# A minibinder against a Kalanchoe thioesterase domain

The target is a thioesterase domain-containing protein from Kalanchoe fedtschenkoi.

Target sequence: MSTPGSKTAALDAPLHIFGFEFEDLSTRKVSGRLRVTPICCQSWSAEEEVLHGGVSAVIAEALASIGAHMACGFDRIAGVQLSINHFAHAVVGDVVFAEAVPQYIVKTLQVWEVKIRKVEPYDRQKQTDDEVVAISRVAVLTNMPVPENATAARTLKQFAKL

Starting binder, 82 residues: DRYESEQALITFMVAAYDAAEDSEDEEEKEKFLELIEKADELMVELGENEDDEEAEEEIMKEFDKIVEEYRKLLEEQAKKRQ

Folding the sequences together gives this model.
């Protein structure tokens, strides 16, 4: 069941399927939240369902790519490298906050850092607002020719604060 | 062969950024960033000269000079940390 008018549904199908919701969409920052549900998890974990590290990587790639797309003036882009370090687990019921910020921008390459950390909207008895789940660095190739019928740029322009 | 040239430039720019991020002083960092900017200019030139093998060869000759400068900076950095 899709949410009408959802930014995520319009921008990134994999993130929408996981339930990720975008918050800030600007050239300075791209952010959002994911409530961890079983679909996000490694299903063969014996004791508890843990956020799949691959889902963290999908979040990082998507946020960095969207940020780079806005920052390069909506030229065509391509992710060319992703590195990710995993520091802590998130389990079903946790909420993770992801934030991508640019670290370096030249004409053909941008480097974005994406931090994913637990926040506590579903467990009001615990306050662990600094627990880092993962940190990623994403290199994005920019300044590529844009196809005449590029739909993604038009959609992103509708939601972005430029 | 075009693909290989693009991949070499991309790989270099990412590696040089790693070196810049690992630098302990601003002067070292700026030297690596200058090499990235030079490689960035070559990447733009490569895109402007599609299907021009002579231009690609000249661009990659200039790239070789940038890579040699990079290697010298790494050697200097390694000696300072002994």
């Amino acid at each position: 069941m899709s949410t009408p008018g959802s930014k995520t549904a319009a921008l990134d199908a994999p993130l929408h399927i996981f339930g990720f919701e975008f918050e800030d969409l600007s050239t300075r920052k791209v952010s959002g939240r994911l409530r961890v549900t079983p679909i996000c998890c490694q299903s063969w974990s014996a004791e508890e369902e843990v956020l799949h590290g691959g889902v963290s990587a999908v979040i990082a790639e998507a946020l960095a790519s969207i940020g780079a797309h806005m920052a390069c003036g909506f030229d065509r882009i391509a992710g060319v490298q992703l590195s990710i370090n995993h520091f802590a687990h998130a389990v079903v019921g946790d909420v993770v906050f992801a934030e991508a910020v640019p670290q370096y921008i030249v004409k053909t390459l941008q480097v974005w850092e994406v931090k994913i950390r637990k926040v506590e909207p579903y467990d009001r008895q615990k306050q662990t607002d600094d627990e880092v789940v993962a940190i990623s660095r994403v290199a994005v190739l920019t300044n590529m020719p844009v196809p005449e019928n590029a739909t993604a740029a038009r959609t992103l322009k509708q939601f972005a604060k430029l | 062969d075009r693909y290989e040239s693009e991949q070499a430039l991309i790989t270099f720019m990412v590696a040089a950024y790693d070196a810049a991020e690992d630098s302990e002083d601003e002067e070292e960092k700026e030297k690596f960033l200058e090499l990235i900017e030079k490689a960035d200019e070559l990447m733009v030139e490569l895109g402007e000269n599609e299907d021009d093998e002579e231009a690609e060869e000249e661009i990659m000759k200039e790239f070789d000079k940038i890579v040699e400068e990079y290697r010298k900076l790494l050697e200097e950095q390694a000696k300072k940390r002994q």

Every structure and binding outcome described here is a computational prediction, not a measurement.

## The binder's helices and the target's strands

In a word, the prediction for Ile10Ser/Met43Ile is worse than for the starting design, our first baseline. Ile10, on the binder's helix 1, rests against the target's Val80 and Leu141, whereas serine reaches only Leu141. Met43, on helix 2, spans the target's Thr108 and Leu141, whereas isoleucine keeps only Thr108. The binder also shifts on the target. Both mutations remove cover from a hydrophobic patch, which plausibly explains the loss, though I can't divide it between them.

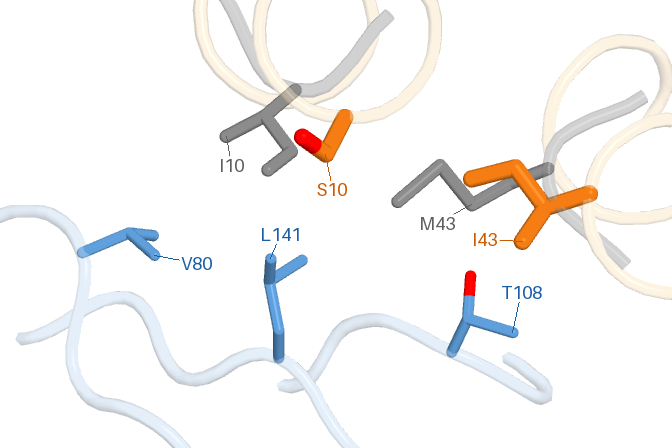
Ile10Ser/Met43Ile near the target's Val80, Thr108 and Leu141, with old side chains in gray, new ones in orange and target residues in blue. In every panel, a dashed line is a polar contact in that particular model; the discussion ignores those that don't recur across predictions.

Against the target, the Tyr17Val variant is predicted to perform worse than the baseline. The binder's Tyr17 lies against the target's Tyr104, Val111 and Arg137, and valine gives up Arg137. The pose moves, and on helix 2, Ile36 loses the target's Tyr104 while Met43 loses Leu141. I infer that the ring's bulk helps seat both helices.

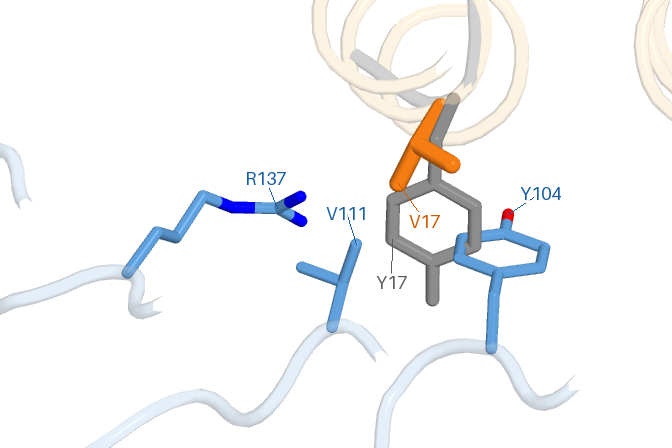
Tyr17Val beside the target's Tyr104, Val111 and Arg137, with the old binder laid onto the new pose.

The Glu62Gln variant, modelled in complex with the target, seems about the same as a binder. Position 62 is on helix 3, and neither side chain makes a lasting contact with the target. The binder's Met43 slips off the target's Leu141, at no apparent cost. The baseline stays as it is.

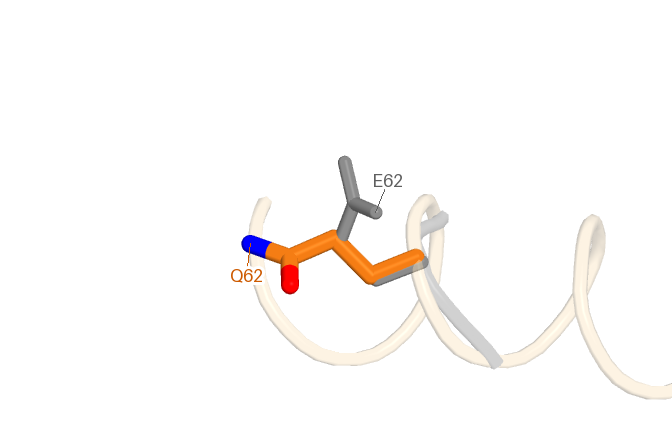
Glu62Gln, with no target residue close enough to be drawn.

Given Asp40Ser/Met43Lys, predicted binding drops sharply. In the baseline, the binder's Asp40 nestles against the target's Val106 and Lys107 and hydrogen-bonds to the backbone of Lys107 and Thr108, as well as to the Thr108 side chain. A carboxylate is well suited to gathering such donors along a loop. The variant cannot be placed reliably, so I have no new contacts to read. Serine may be too short for that job, and lysine brings a charge to where Met43 met the target's Leu141. Either could be responsible.

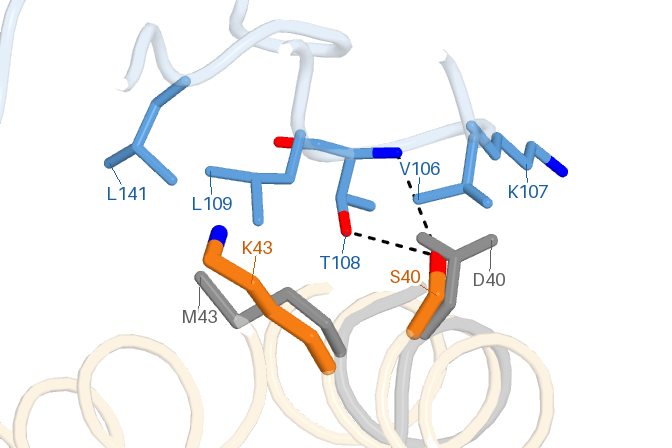
Asp40Ser/Met43Lys with the target's Val106, Lys107, Thr108, Leu109 and Leu141.

## Helix 1 near the target's Gln81 and Arg137

The model says Val14Leu strengthens the interface. On helix 1, the binder's Val14 only grazes the target's Gln81 and Ala139. Leucine, a carbon longer, settles against both and reaches Leu109 as well. It appears to fill a largely nonpolar space that valine leaves open, and the gain comes despite Met43 losing the target's Leu141. This variant becomes the baseline.

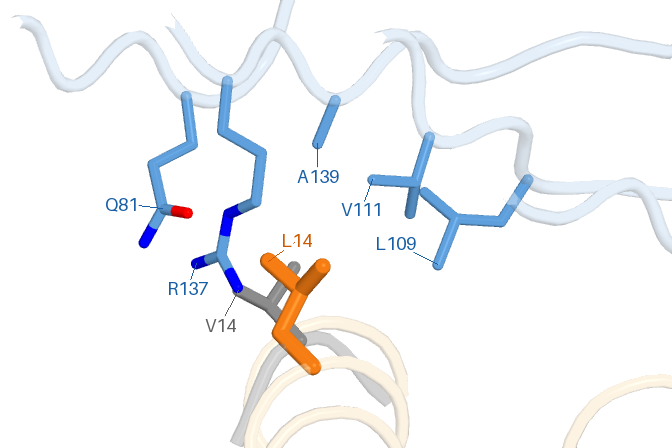
Val14Leu among the target's Gln81, Leu109, Val111, Arg137 and Ala139.

To sum up the prediction for Leu14Arg/Leu33Ala: far worse. The mutations replace the leucine that meets the target's Gln81, Leu109 and Ala139, and the helix 2 leucine that leans on its Tyr104. No trustworthy arrangement of the complex emerges. Arginine would put a long, charged side chain into a greasy space near the target's own Arg137, and alanine would remove packing, but these are inferences and the two effects can't be separated.

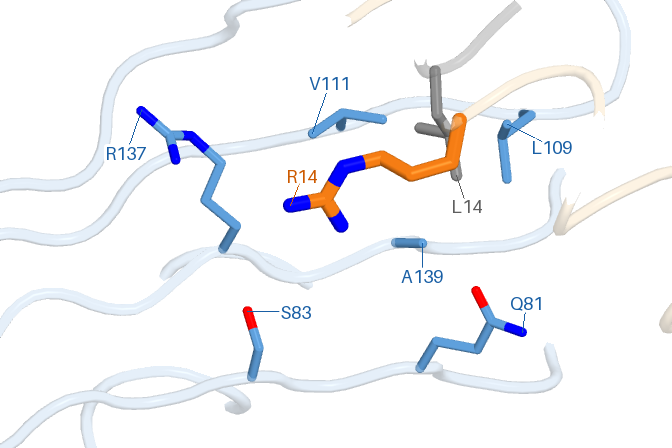
Leu14Arg with the target's Gln81, Ser83, Leu109, Val111, Arg137 and Ala139.

The Glu4Arg/Asp18Asn variant is computed to perform far below the baseline. The binder's position 4 has no persistent contact with the target before or after. Asp18, on helix 1, forms a salt bridge with the target's Arg137, which asparagine reduces to a hydrogen bond. The binder's Tyr17 picks up a contact with that arginine, evidently without making up the difference. I suspect the lost charge pair, although the charge reversal at position 4 could contribute.

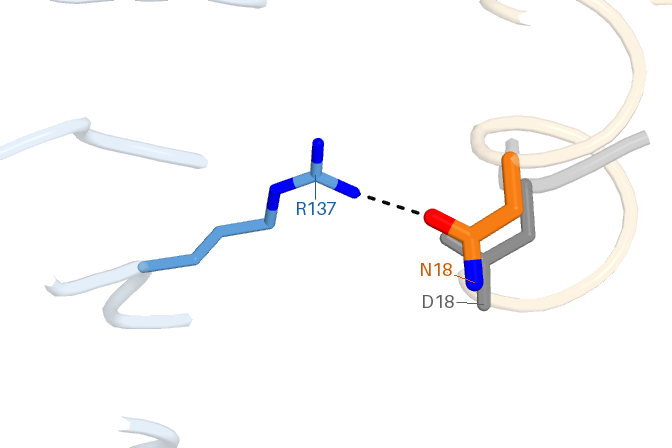
Asp18Asn beside the target's Arg137.

Modelled with the target, Asp18Leu/Glu37Gln looks like a much weaker binder. Leucine at 18 cannot pair with the target's Arg137 and finds no other stable partner. On helix 2, Glu37 just brushes the target's Tyr104, and glutamine loses even that. Neither this variant nor the previous one isolates position 18, but both give up the salt bridge and both fall a long way, which suggests that the negative charge matters.

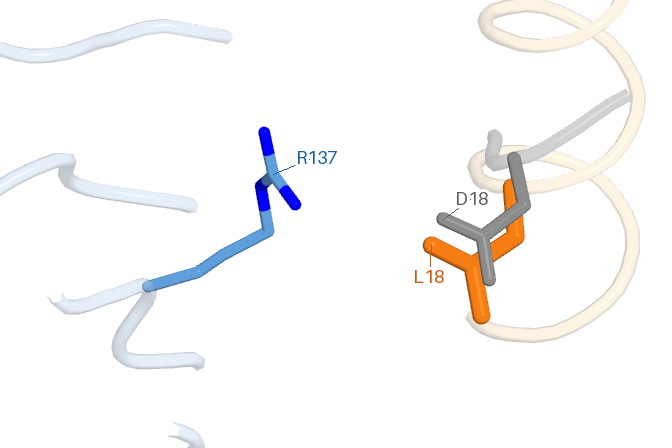
Asp18Leu beside the target's Arg137.

## Around the target's Tyr104 and Lys107

With Asp40Tyr/Val44Thr, expected binding falls steeply. The baseline holds the target's Lys107–Thr108 loop through the hydrogen bonds of Asp40, with Val44 resting on Lys107 a helical turn away. The variant has no dependable docked position. Tyrosine is probably too bulky for the aspartate's place and cannot reproduce its bonding, while threonine makes a nonpolar contact point more polar. Their shares of the loss are unknown.

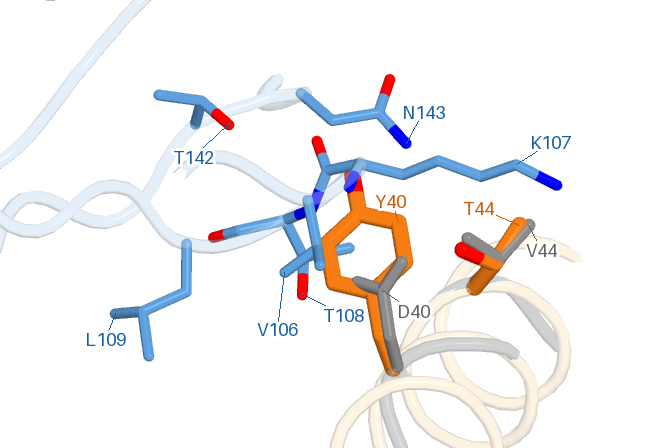
Asp40Tyr/Val44Thr laid onto the earlier design's pose, with the target's Val106, Lys107, Thr108, Leu109, Thr142 and Asn143.

In the model, Tyr17Trp/Leu33Ala greatly weakens the interface. The binder's Tyr17 touches the target's Tyr104 and Val111 in this baseline, and tryptophan extends that to Gln103 and Arg137. However, Ala33 no longer reaches Tyr104, and the binder's Leu14 comes away from the target's Gln81. A larger ring that touches more residues is thus no guarantee of a better design. Leu33Ala is common to two large losses, which makes it a suspect, but tryptophan may also disturb the fit.

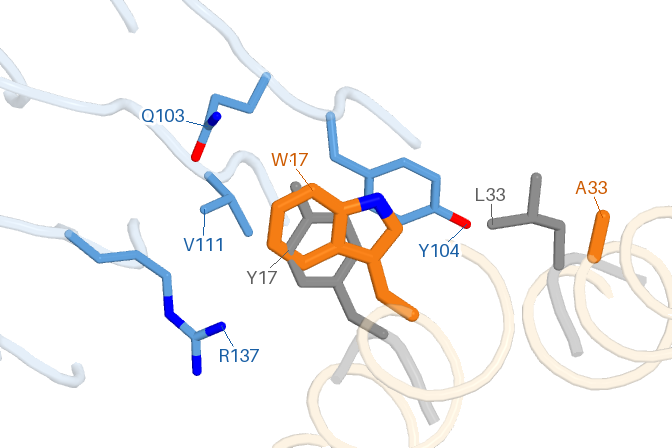
Tyr17Trp/Leu33Ala with the target's Gln103, Tyr104, Val111 and Arg137.

My one-word summary of the prediction for Glu37Met is worse. The binder's glutamate skims the target's Tyr104, and methionine skims both Tyr104 and Val106 without settling against either. These faint contacts don't explain the decline. Perhaps this edge of the interface is too exposed to reward a hydrophobic side chain, or it benefits from the negative charge.

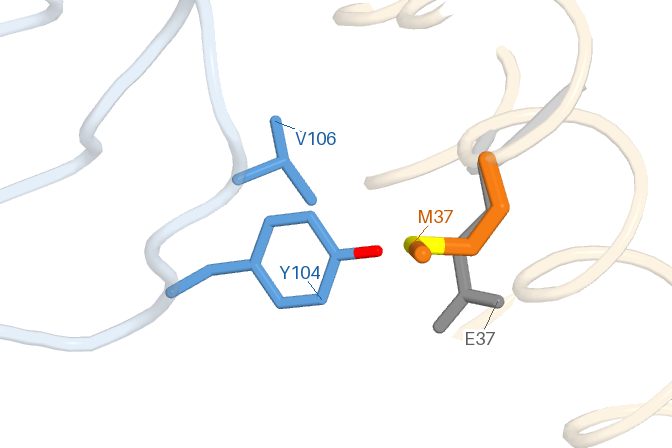
Glu37Met near the target's Tyr104 and Val106.

## The target's Thr142–Pro145 loop and the neighbouring surface

Against the target, the Gly47Gln/Lys65Pro variant is predicted to outperform the baseline. Gly47, on the binder's helix 2, has no side chain and makes no sustained contact. Glutamine reaches a target loop, hydrogen-bonding to the backbone of Thr142 and to Asn143, against which it also lies. Its amide can both donate and accept, which suits this polar stretch. The binder's Met43 also regains the target's Leu141.

Position 65, on helix 3, stays off the target as either residue. The new contacts point to Gln47 as the source of the gain, but neither mutation is tried alone, and proline, which tends to disrupt helices, could act through the binder's shape. Both are carried into the new baseline.

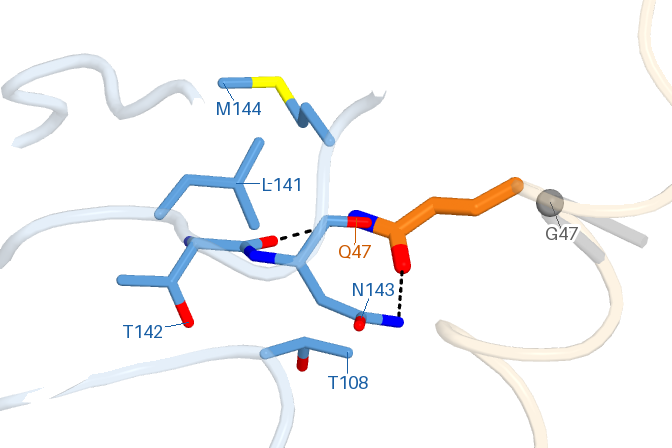
Gly47Gln with the target's Thr108, Leu141, Thr142, Asn143 and Met144.

The Gln47Trp variant, modelled on the target, is seemingly no different as a binder. Tryptophan gives up glutamine's hydrogen bonds and instead spreads over the target's Thr108, Asn143, Met144 and Pro145, while the binder's Met43 loses Leu141. Broad packing apparently substitutes for polar bonding here, so reaching the loop may matter more than the chemistry used. The baseline keeps Gln47.

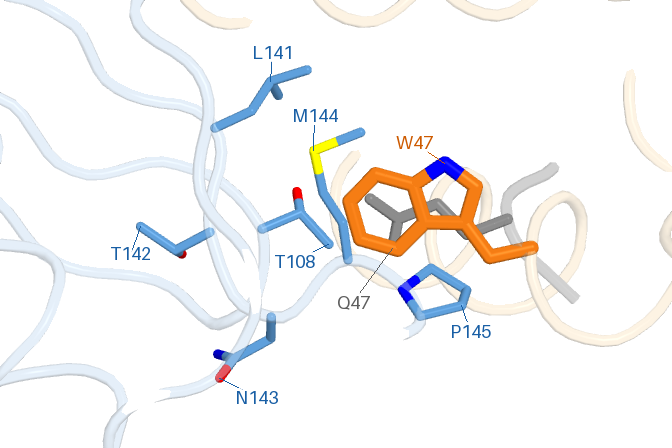
Gln47Trp with the target's Thr108, Leu141, Thr142, Asn143, Met144 and Pro145.

Given Leu14Val/Glu21Ala, computed binding drops. Valine at the binder's position 14 keeps the target's Gln81 but loses Leu109 and Ala139. Further along helix 1, Glu21 has no regular partner, and alanine makes only a glancing contact with the target's Arg137. The binder's Gln47 also stops lying against the target's Asn143. The result agrees with the earlier gain from leucine alone, though Glu21Ala may add to the loss.

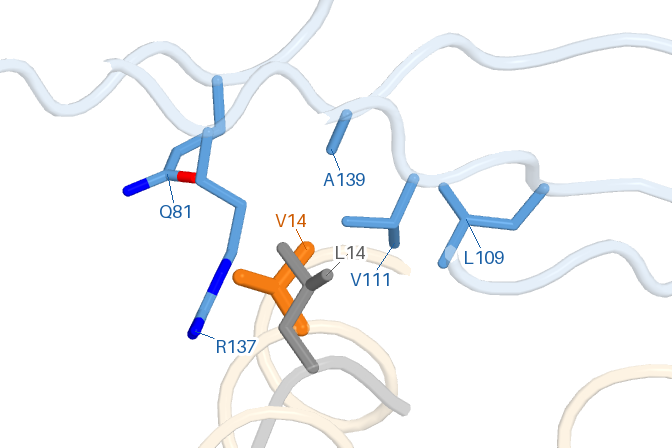
Leu14Val among the target's Gln81, Leu109, Val111, Arg137 and Ala139.

The model says Glu37Arg/Asp40Ala severely weakens the interface. The binder's Glu37 had only a slight touch on the target's Tyr104, whereas Asp40 supplied the hydrogen bonds to the Lys107–Thr108 loop, which an alanine side chain cannot make. Arginine also adds positive charge near the target's Lys107. Again the binder cannot be placed with confidence, as with every variant that replaces Asp40, although each of those carries a second mutation.

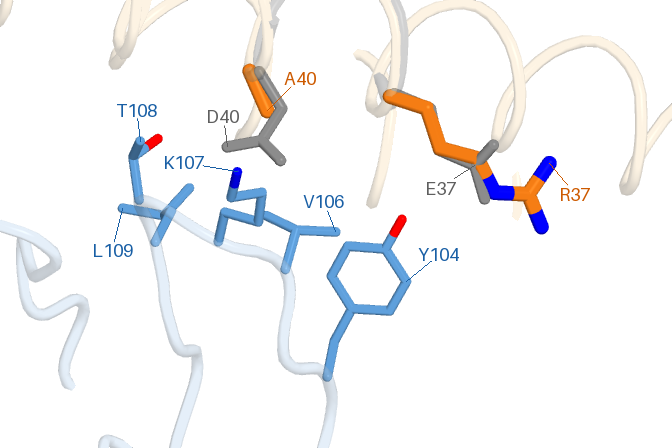
Glu37Arg/Asp40Ala laid onto the earlier design's pose, with the target's Tyr104, Val106, Lys107, Thr108 and Leu109.

## What this target wants from a binder

The best design overall carries Val14Leu/Gly47Gln/Lys65Pro. It is predicted to bind better than the starting design, and its interface is modelled with confidence.

Final binder: DRYESEQALITFMLAAYDAAEDSEDEEEKEKFLELIEKADELMVELQENEDDEEAEEEIMKEFDPIVEEYRKLLEEQAKKRQ

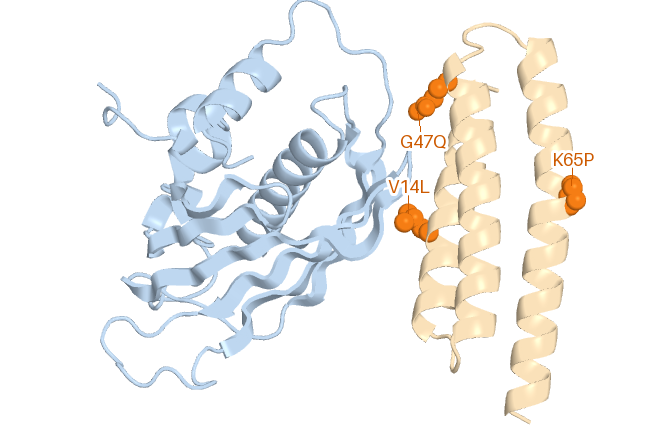
The whole final complex, with the target in pale blue, the binder in pale orange and the side chains that differ from the start as orange spheres.

The predictions favor a hydrophobic face flanked by two aspartates. The binder's Asp40 bonds to the target's Lys107–Thr108 loop, and its Asp18 pairs with the target's Arg137. Every variant that replaces either is predicted to bind far worse, though always with another mutation present.

Between them, the predictions favor side chains long enough to fill the available space. The clearest single-mutation evidence is for leucine over valine at binder position 14, facing the target's Gln81, Leu109 and Ala139, and for tyrosine over valine at 17, facing Tyr104 and Val111. The binder's Ile10, Met13, Leu33, Ile36, Met43 and Val44 complete this face, although Met13 and Ile36 are never varied. At binder position 47, glutamine and tryptophan both reach the target's loop around Asn143 and fare about equally. Helix 3 shows no direct role in the interface, and the value of Pro65 is unresolved.

The predictions argue against removing either aspartate, shortening the packing side chains, putting positive charge into the hydrophobic face, or placing methionine at binder position 37, where it only skims the target.